The starting design is a nanobody set against large ribosomal subunit protein uL10 from the Parcubacteria group.

Target: MPLTKEKKQEIVKDLDEKIKKQKAMIFVNFKGLKMDEISKLRSELRKSDAGFTVFKKTLMNIAFKNNQIDVDAKELKEEVGVVFGFSDPISPAKIAYNFSKDNPNLKIVSGFMDGSVISEEQVLELAKLPSREELLGKLVGTIQAPISGFVAVLEGNIKGLIYTLKQVKS

Starting nanobody: DVQLVESGGGVVQPGGSLRLSCVASGYTDFFLLTGWYRQAPGKEREKVAHIFFDGSTTYADSAKGRFTISRDESKNTVYLQMNSLRPEDTAAYYCRALDYVTYESYWGQGTLVTVSS

The predicted pose of the binder on its target:
């Protein structure tokens, strides 16, 4: 069904708001992805304050220009899937990557993080970074989680603990 | 705690060069990126250049071909080499790092660059 001019303006406004709130965007090709697969993707994303939305490239380009984002749209299809992350830049990359392994019709194309376009390769590298949950799990497994060590992590000194672990591996 | 300290600013003639340094103290292994920003009087702060955790770089259009961002991990230092400076490059230059564990940005105090004709 063709979109009215008013509806197109509403879509661009909504995208403008998402772009201003996002911490990262992951651009994907979703050709062949089934509606139930999209629903699963959205469910996983919701757990991490993230979302998945499809936009026509032309409307997306308008919103990107409104927000001074210089994305090379030549790599993008006429309809673009966008995974938004609103709380952190890593979760959207990890969820999209993990989903793509089980659902080959979702293909990562590129991304946008912190004012910069990032390549597919950079998105994959972001996805491989350990999450806070994974880092906590490694600490428990590595040090056999004595009660005192576990309390220190829960009291928010996780950065220091992770730094210590990285020095041991070097 | 993470601290960023900029240096290398100064007064230079148009066409001249400056090299800015940003030294990080504290834990830097979780920086997704480090970057340079600038703010001219009465204007909003704008991106100049980023260097990402994988070593790749991006530049604002105004900096492309003239500025180079680089990193020396052994010194926890990120540099901005500024060549062919113009009066419109006059601004306070700030170093910023984005940490993926805390989801926080750390900012330096800034260093002033003046390009006088």
């Amino acid at each position: 069904m063709p979109l009215t001019k008013e509806k197109k303006q509403e879509i661009v406004k909504d995208l403008d708001e998402k772009i201003k709130k996002q911490k990262a965007m992951i651009f994907v090709n979703f050709k062949g992805l089934k509606m139930d697969e999209i629903s699963k993707l959205r469910s996983e994303l919701r757990k991490s304050d993230a979302g998945f939305t499809v936009f026509k490239k032309t409307l997306m380009n308008i919103a990107f220009k409104n927000n001074q984002i210089d994305v090379d749209a030549k790599e993008l299809k006429e309809e673009v899937g966008v995974v938004f992350g609103f709380s952190d830049p890593i979760s959207p990359a990890k969820i999209a990557y993990n989903f793509s392994k089980d659902n080959p019709n979702l293909k990562i194309v590129s991304g946008f993080m912190d004012g910069s376009v990032i390549s597919e390769e950079q998105v994959l590298e972001l996805a491989k970074l350990p999450s806070r949950e994974e880092l906590l799990g490694k600490l428990v497994g590595t040090i056999q989680a004595p009660i005192s060590g576990f309390v220190a992590v829960l009291e928010g000194n996780i950065k220091g603990l992770i730094y210590t672990l990285k020095q041991v591996k070097s | 705690d993470v601290q960023l300290v900029e240096s290398g600013g100064g007064v230079v003639q148009p066409g001249g060069s400056l090299r800015l340094s940003c030294v990080a103290s504290g834990y830097t292994d979780f920086f997704l990126l480090t970057g340079w920003y600038r703010q001219a009087p009465g204007k909003e702060r704008e991106k100049v250049a980023h260097i990402f955790f994988d070593g790749s770089t991006t530049y604002a259009d105004s900096a492309k071909g003239r500025f180079t961002i680089s990193r020396d991990e052994s010194k926890n230092t990120v540099y901005l080499q500024m060549n062919s400076l113009r009066p419109e490059d006059t601004a306070a230059y700030y170093c910023r790092a984005l940490d993926y564990v805390t989801y926080e940005s750390y900012w330096g105090q800034g260093t002033l660059v003046t390009v006088s004709s």

Numbering runs sequentially along each chain, without an antibody scheme. The binder's three CDR loops gather around target Pro89, Met113, Asp114 and Leu126, while CDR1 and CDR3 also reach the helix around target Lys159. All structures and outcomes here are computed, not measured. Each round is compared with the baseline, the best design so far.

## Round 1

Leu33Gln replaces a CDR1 leucine lying against target Asp114. Can I order it without worrying about losing binding?

Prediction: yes, binding should improve greatly.

The pose shifts, and Gln33 hydrogen-bonds to the backbone of target Met113 and Asp114. An amide probably suits this polar edge better than leucine, which cannot make such bonds. This becomes the baseline.

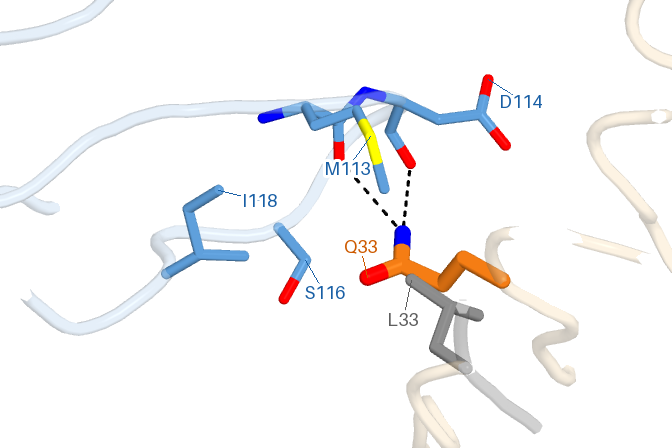
Leu33Gln beside target Met113, Asp114 and Ser116, with the old side chain gray, the new one orange and the target blue. Only one of the repeated predictions is pictured each time, with dashes for its possible hydrogen bonds; some don't hold up in repeat predictions, and the text doesn't count them.

## Round 2

Asp29Ser + Leu98Tyr + Val101Gly + Tyr103Phe changes CDR1 and CDR3. Asp29 touches target Lys159, Leu98 target Met113 and Asp114, Val101 target Ile158, and Tyr103 target Asp88 and Pro89. True or false: variant and baseline bind about equally?

Prediction: false; the variant binds better.

Tyr98 additionally reaches target Pro89, and Phe103 target Ile90. Fuller coverage of this nonpolar patch may help, though no substitution is isolated. All four carry forward.

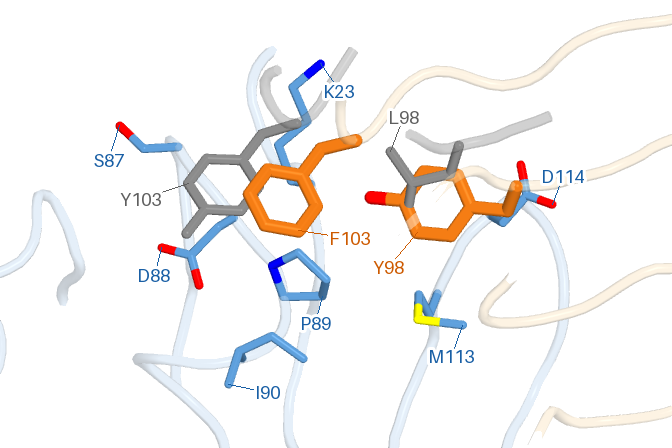
Tyr103Phe and Leu98Tyr with target Asp88, Pro89, Ile90 and Met113.

## Round 3

In Phe30Tyr + Phe53Tyr + Ser56Thr + Phe103His, the outgoing Phe30 and Phe53 both touch target Leu129, Ser56 hydrogen-bonds to target Gln122, and Phe103 covers target Asp88 through Ile90. Does the variant lose affinity?

Prediction: yes, much affinity is lost.

His103 no longer reaches target Ile90, Tyr53 leaves target Leu129, and Thr56 loses the hydrogen bond. Poorer nonpolar packing is a plausible but unisolated cause. The baseline stays.

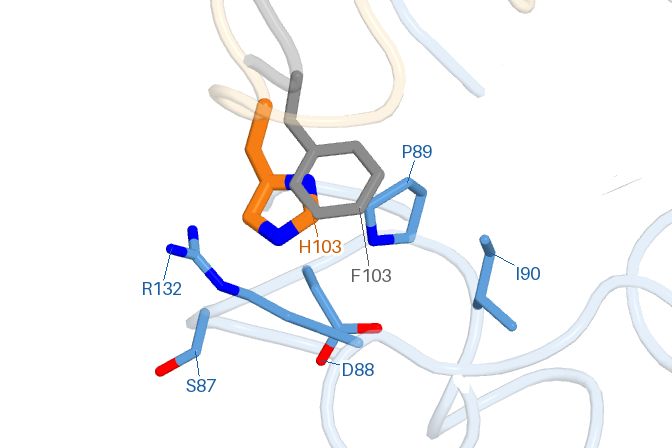
Phe103His near target Asp88, Pro89 and Ile90.

## Round 4

Phe103Asp alone changes the CDR3 ring covering target Asp88, Pro89 and Ile90. Is it safe to order?

Prediction: no, binding likely drops sharply.

Asp103 forms salt bridges with target Lys23 and Arg132, but the ring's packing disappears and the pose shifts. Charge pairing apparently cannot replace that nonpolar cover, and nearby target Asp88 may repel the acid. Phe103 stays.

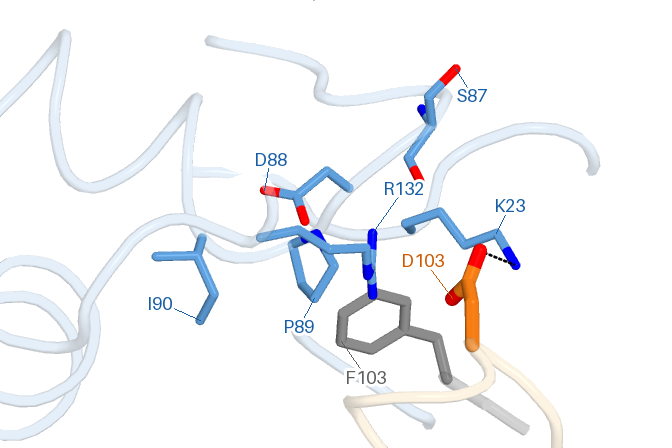
Phe103Asp among target Lys23, Asp88, Pro89, Ile90 and Arg132.

## Round 5

Asp54Asn removes a CDR2 charge resting against target Glu125. True or false: the two designs bind about equally?

Prediction: true, about equally.

Asn54 keeps the same contact. Separating like charges might seem useful, but this pair apparently costs little, perhaps because water screens it. The baseline is unchanged.

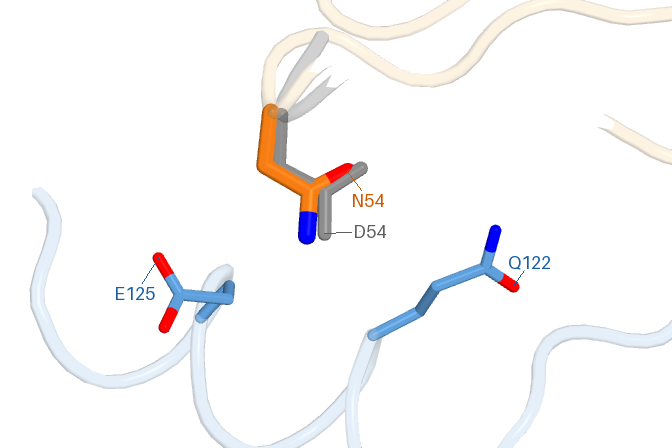
Asp54Asn beside target Gln122 and Glu125.

## Round 6

Next comes Tyr27Phe + Phe30Tyr + Phe53Leu + Asp54Ser. Tyr27 touches target Asn157, Phe30 target Leu129 and Lys159, Phe53 target Glu125, Leu126 and Leu129, and Asp54 target Glu125. Does affinity fall?

Prediction: yes, and by a lot.

Phe27 makes no lasting contact, Tyr30 moves to target Ile162, and Leu53 retains only target Leu129. Ser54 hydrogen-bonds to target Glu125, but the lost aromatic packing probably outweighs that. None is kept.

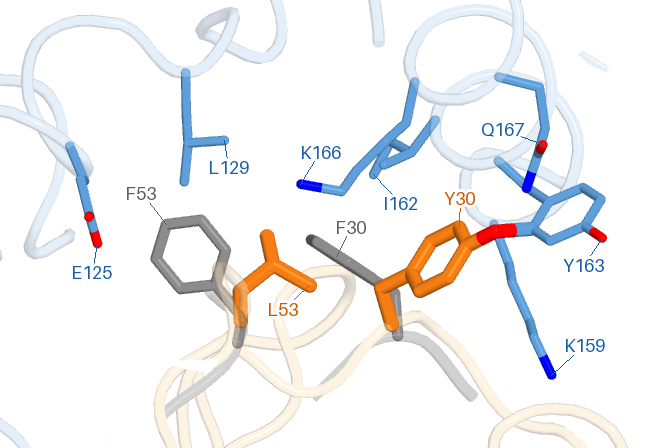
Phe30Tyr and Phe53Leu with target Glu125, Leu129, Lys159 and Ile162.

## Round 7

Tyr27Ile + Ser29Leu + Phe52Tyr + Arg96Ser spans all three loops. Tyr27 meets target Asn157, Ser29 grazes target Lys159, Phe52 rests on target Met113, Ile118 and Gln122, and Arg96 forms a salt bridge with target Asp114. Can I order this without risking binding?

Prediction: no, binding likely falls steeply.

The variant cannot be placed reliably, so its contacts are unknown. Serine cannot preserve the salt bridge, which makes Arg96Ser one suspect. The baseline stands.

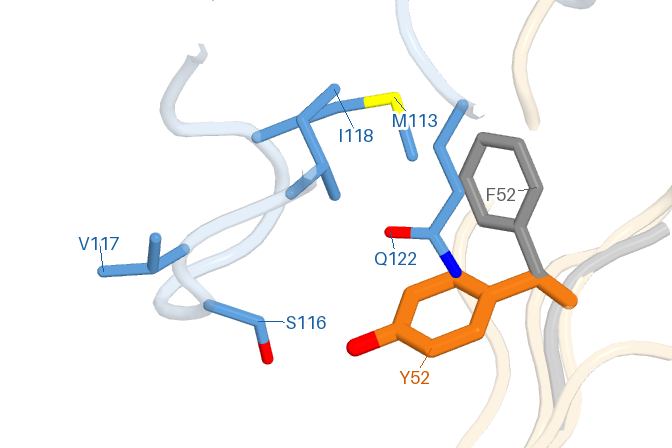
Phe52Tyr, laid onto the earlier design's pose, near target Met113, Ile118 and Gln122.

## Round 8

Consider Ser29Tyr + Asp54Thr + Tyr98Phe. Ser29 skims target Lys159, Asp54 lies against target Glu125, and Tyr98 covers target Pro89, Met113 and Asp114. True or false: binding stays about the same?

Prediction: false; the variant binds better.

In a shifted pose, Thr54 hydrogen-bonds to target Glu125, Phe98 keeps the same partners without a hydroxyl, and Tyr29 only brushes target Ile158. Binder Tyr100 also gains target Leu135. The new bond and adjusted packing may both contribute. This is the new baseline.

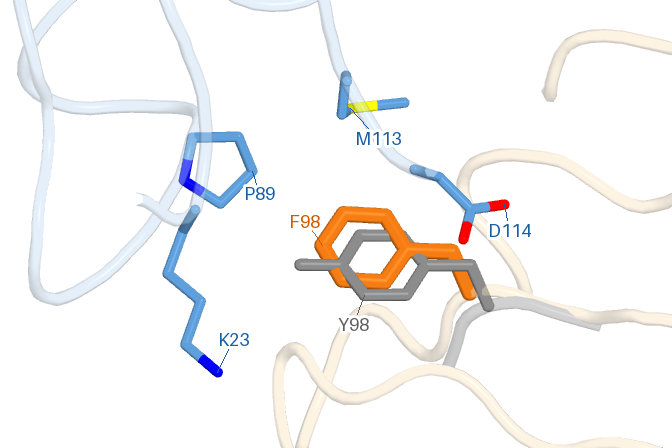
Tyr98Phe against target Pro89, Met113 and Asp114.

## Round 9

In Leu32Phe + Thr54Ile + Arg96Lys + Phe103Leu, Leu32 starts against target Met113, Thr54 bonded to target Glu125, Arg96 paired with target Asp114, and Phe103 over target Asp88 through Ile90. Does the variant lose affinity?

Prediction: yes, the loss is large.

Phe32 touches more of the target and Lys96 keeps the salt bridge. However, the pose shifts, Ile54 cannot make the hydrogen bond, and Leu103 leaves target Pro89 and Ile90. The larger Phe32 may displace its neighbours, but blame cannot be assigned. The baseline remains.

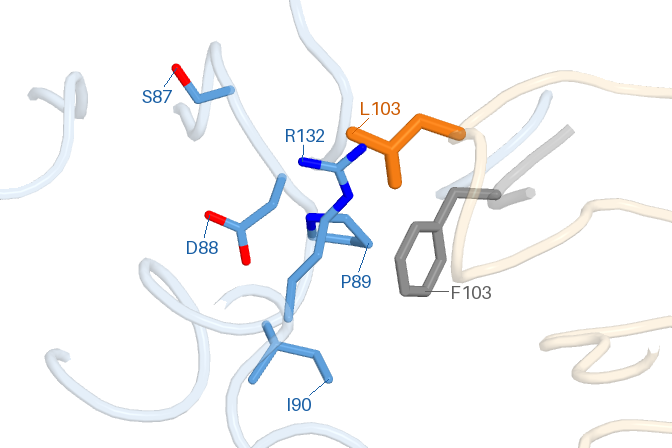
Phe103Leu near target Pro89, Ile90 and Arg132.

## Round 10

Tyr29Asn replaces a CDR1 ring in glancing contact with target Ile158. Can I order it and expect to keep binding?

Prediction: yes, binding should hold steady.

The pose shifts, and Asn29 merely grazes target Asn157. Neither side chain engages much, which probably explains the tolerance. Tyr29 stays in the baseline.

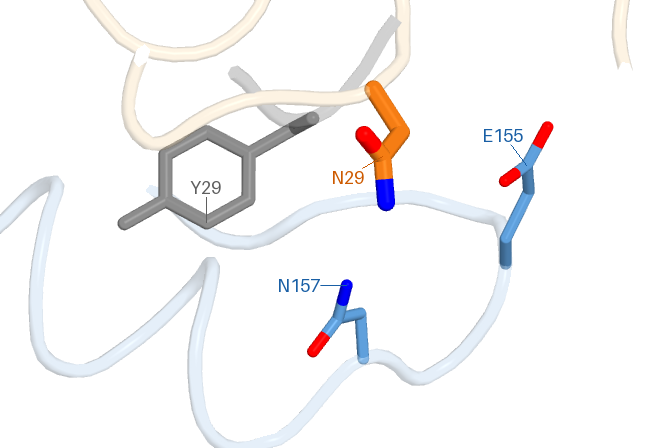
Tyr29Asn near target Glu155 and Asn157, with the old binder laid onto the new pose.

## Round 11

Tyr100Ala + Glu104Gly + Ser105Asn alters CDR3. Tyr100 nestles against target Ile90, Leu129 and Leu135 and hydrogen-bonds to the backbone of target Pro130. Glu104 pairs with target Lys23, and Ser105 bonds to target Asp114. True or false: variant and baseline bind comparably?

Prediction: false; the variant binds worse.

Asn105 preserves its hydrogen bond, but Ala100 and Gly104 lose touch with the target as the pose shifts. Losing the ring, the salt bridge or both probably explains the decline. The variant is dropped.

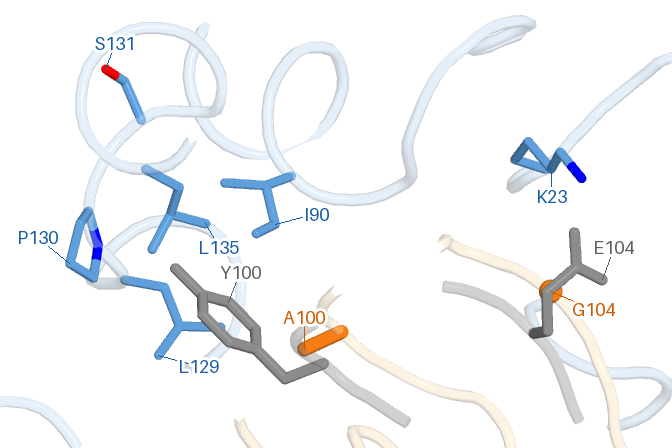
Tyr100Ala and Glu104Gly with target Lys23, Ile90, Leu129, Pro130 and Leu135.

## Round 12

Leu32Ala shortens a CDR1 side chain whose only steady partner is target Met113. Is affinity lost?

Prediction: yes, a great deal.

Ala32 no longer holds any contact. The pose shifts, and binder Phe103 and Glu104 lose their bonds to target Lys23. Leucine seems to fill space that keeps the loops seated, doing more than its modest contact suggests. It is retained.

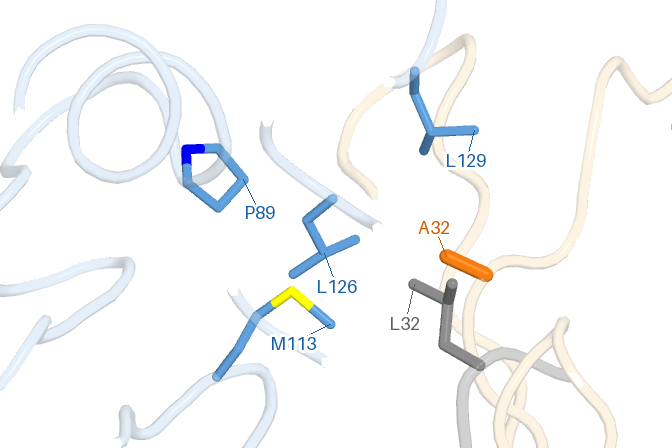
Leu32Ala with target Pro89, Met113, Leu126 and Leu129.

## Round 13

In Tyr29Met + Phe52Leu + Phe53Val, Tyr29 begins at the fringe of target Ile158, while Phe52 and Phe53 together cover target Gln122, Glu125, Leu126 and Leu129. Can I order it without sacrificing binding?

Prediction: no, binding likely weakens greatly.

The pose shifts, and both smaller CDR2 residues leave target Leu126. Met29 remains peripheral, so the missing rings are the likelier cause. The baseline holds.

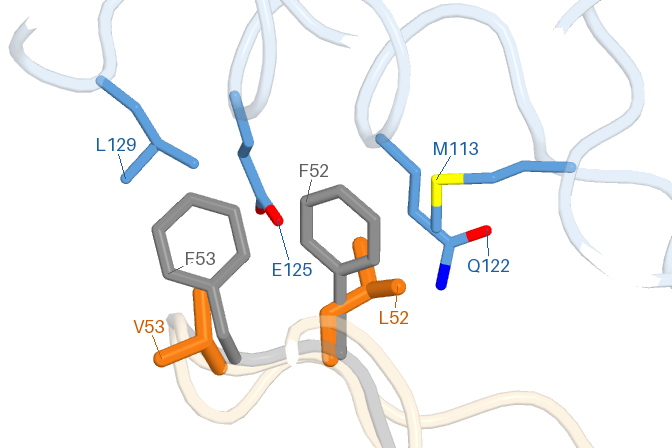
Phe52Leu and Phe53Val near target Gln122, Glu125 and Leu129, with the old binder laid onto the new pose.

## Round 14

Now take Thr28Ser + Phe53Trp + Arg96Asp + Tyr100Thr. Thr28 has no regular partner, Phe53 and Tyr100 share target Leu129, and Arg96 pairs with target Asp114. True or false: binding is roughly unchanged?

Prediction: false; the variant binds far worse.

No dependable pose emerges. Asp96 would put an acid opposite target Asp114, and Thr100 removes a well-packed ring, but these explanations remain conjecture. Nothing carries forward.

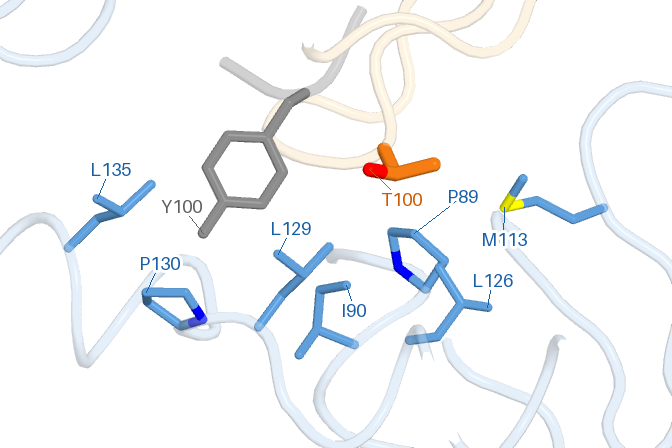
Tyr100Thr, laid onto the earlier design's pose, near target Ile90, Leu129, Pro130 and Leu135.

## Round 15

In His50Tyr + Phe53Tyr + Ser56Thr + Ser105Gly, His50 initially grazes target Ser116, Phe53 covers target Glu125, Leu126 and Leu129, and Ser56 and Ser105 hydrogen-bond to target Gln122 and Asp114, respectively. Does the variant lose affinity?

Prediction: no, affinity is about preserved.

The serines' bonds disappear, but in the shifted pose Tyr50 rests on target Ser116 and Tyr53 bonds to the backbone of target Glu125. Gains may offset losses. Since Phe53Tyr + Ser56Thr is tolerated here, suspicion in round 3 leans toward Phe30Tyr or Phe103His, although the backgrounds differ. The baseline is kept.

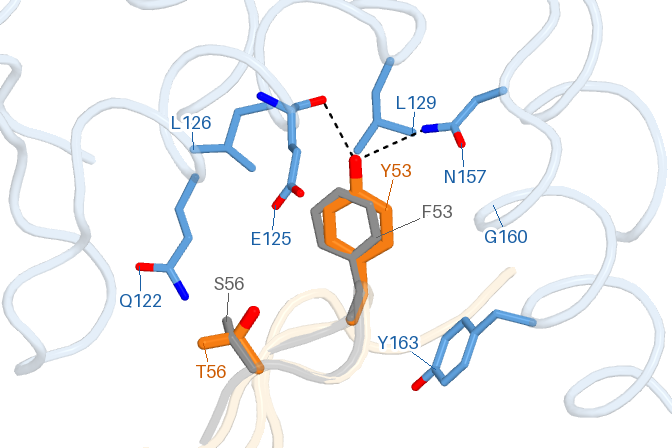
Phe53Tyr and Ser56Thr near target Gln122, Glu125, Leu126 and Leu129, with the old binder laid onto the new pose.

## What this target wants

The best design comes from round 8 and is predicted to bind far better than the start, with a confidently modelled interface. It carries Asp29Tyr + Leu33Gln + Asp54Thr + Leu98Phe + Val101Gly + Tyr103Phe.

Final nanobody: DVQLVESGGGVVQPGGSLRLSCVASGYTYFFLQTGWYRQAPGKEREKVAHIFFTGSTTYADSAKGRFTISRDESKNTVYLQMNSLRPEDTAAYYCRAFDYGTFESYWGQGTLVTVSS

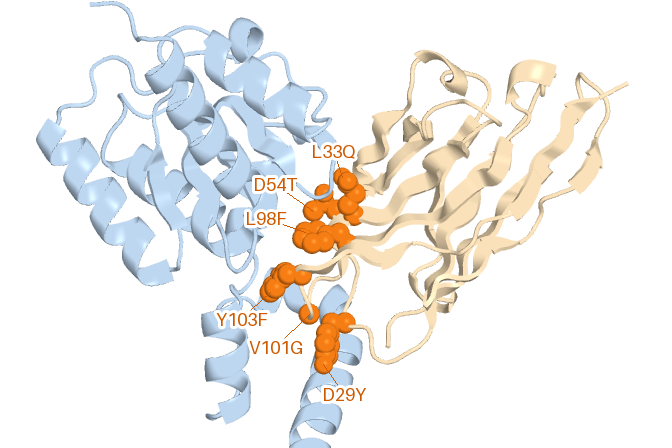
The final complex, with the target pale blue, the binder pale orange and side chains differing from the start as orange spheres.

The predictions favor broad nonpolar cover bordered by polar bonds. Single substitutions give the firmest support: binder Leu32 against target Met113, Gln33 beside the target loop from Met113 to Ser116, and Phe103 over target Pro89 and Ile90.

Grouped substitutions suggest keeping aromatic rings at binder positions 30, 52, 53, 98 and 100, over the surface running from target Pro89 and Met113 to Leu126 and Leu129. They also favor a positive charge at binder 96 for target Asp114 and, tentatively, Thr54 for target Glu125. Binder position 29 appears permissive.

The predictions argue against shrinking binder Leu32, stripping the CDR2 rings, removing the charge at 96, or exchanging the ring at 103 for an acid, even one that makes new salt bridges.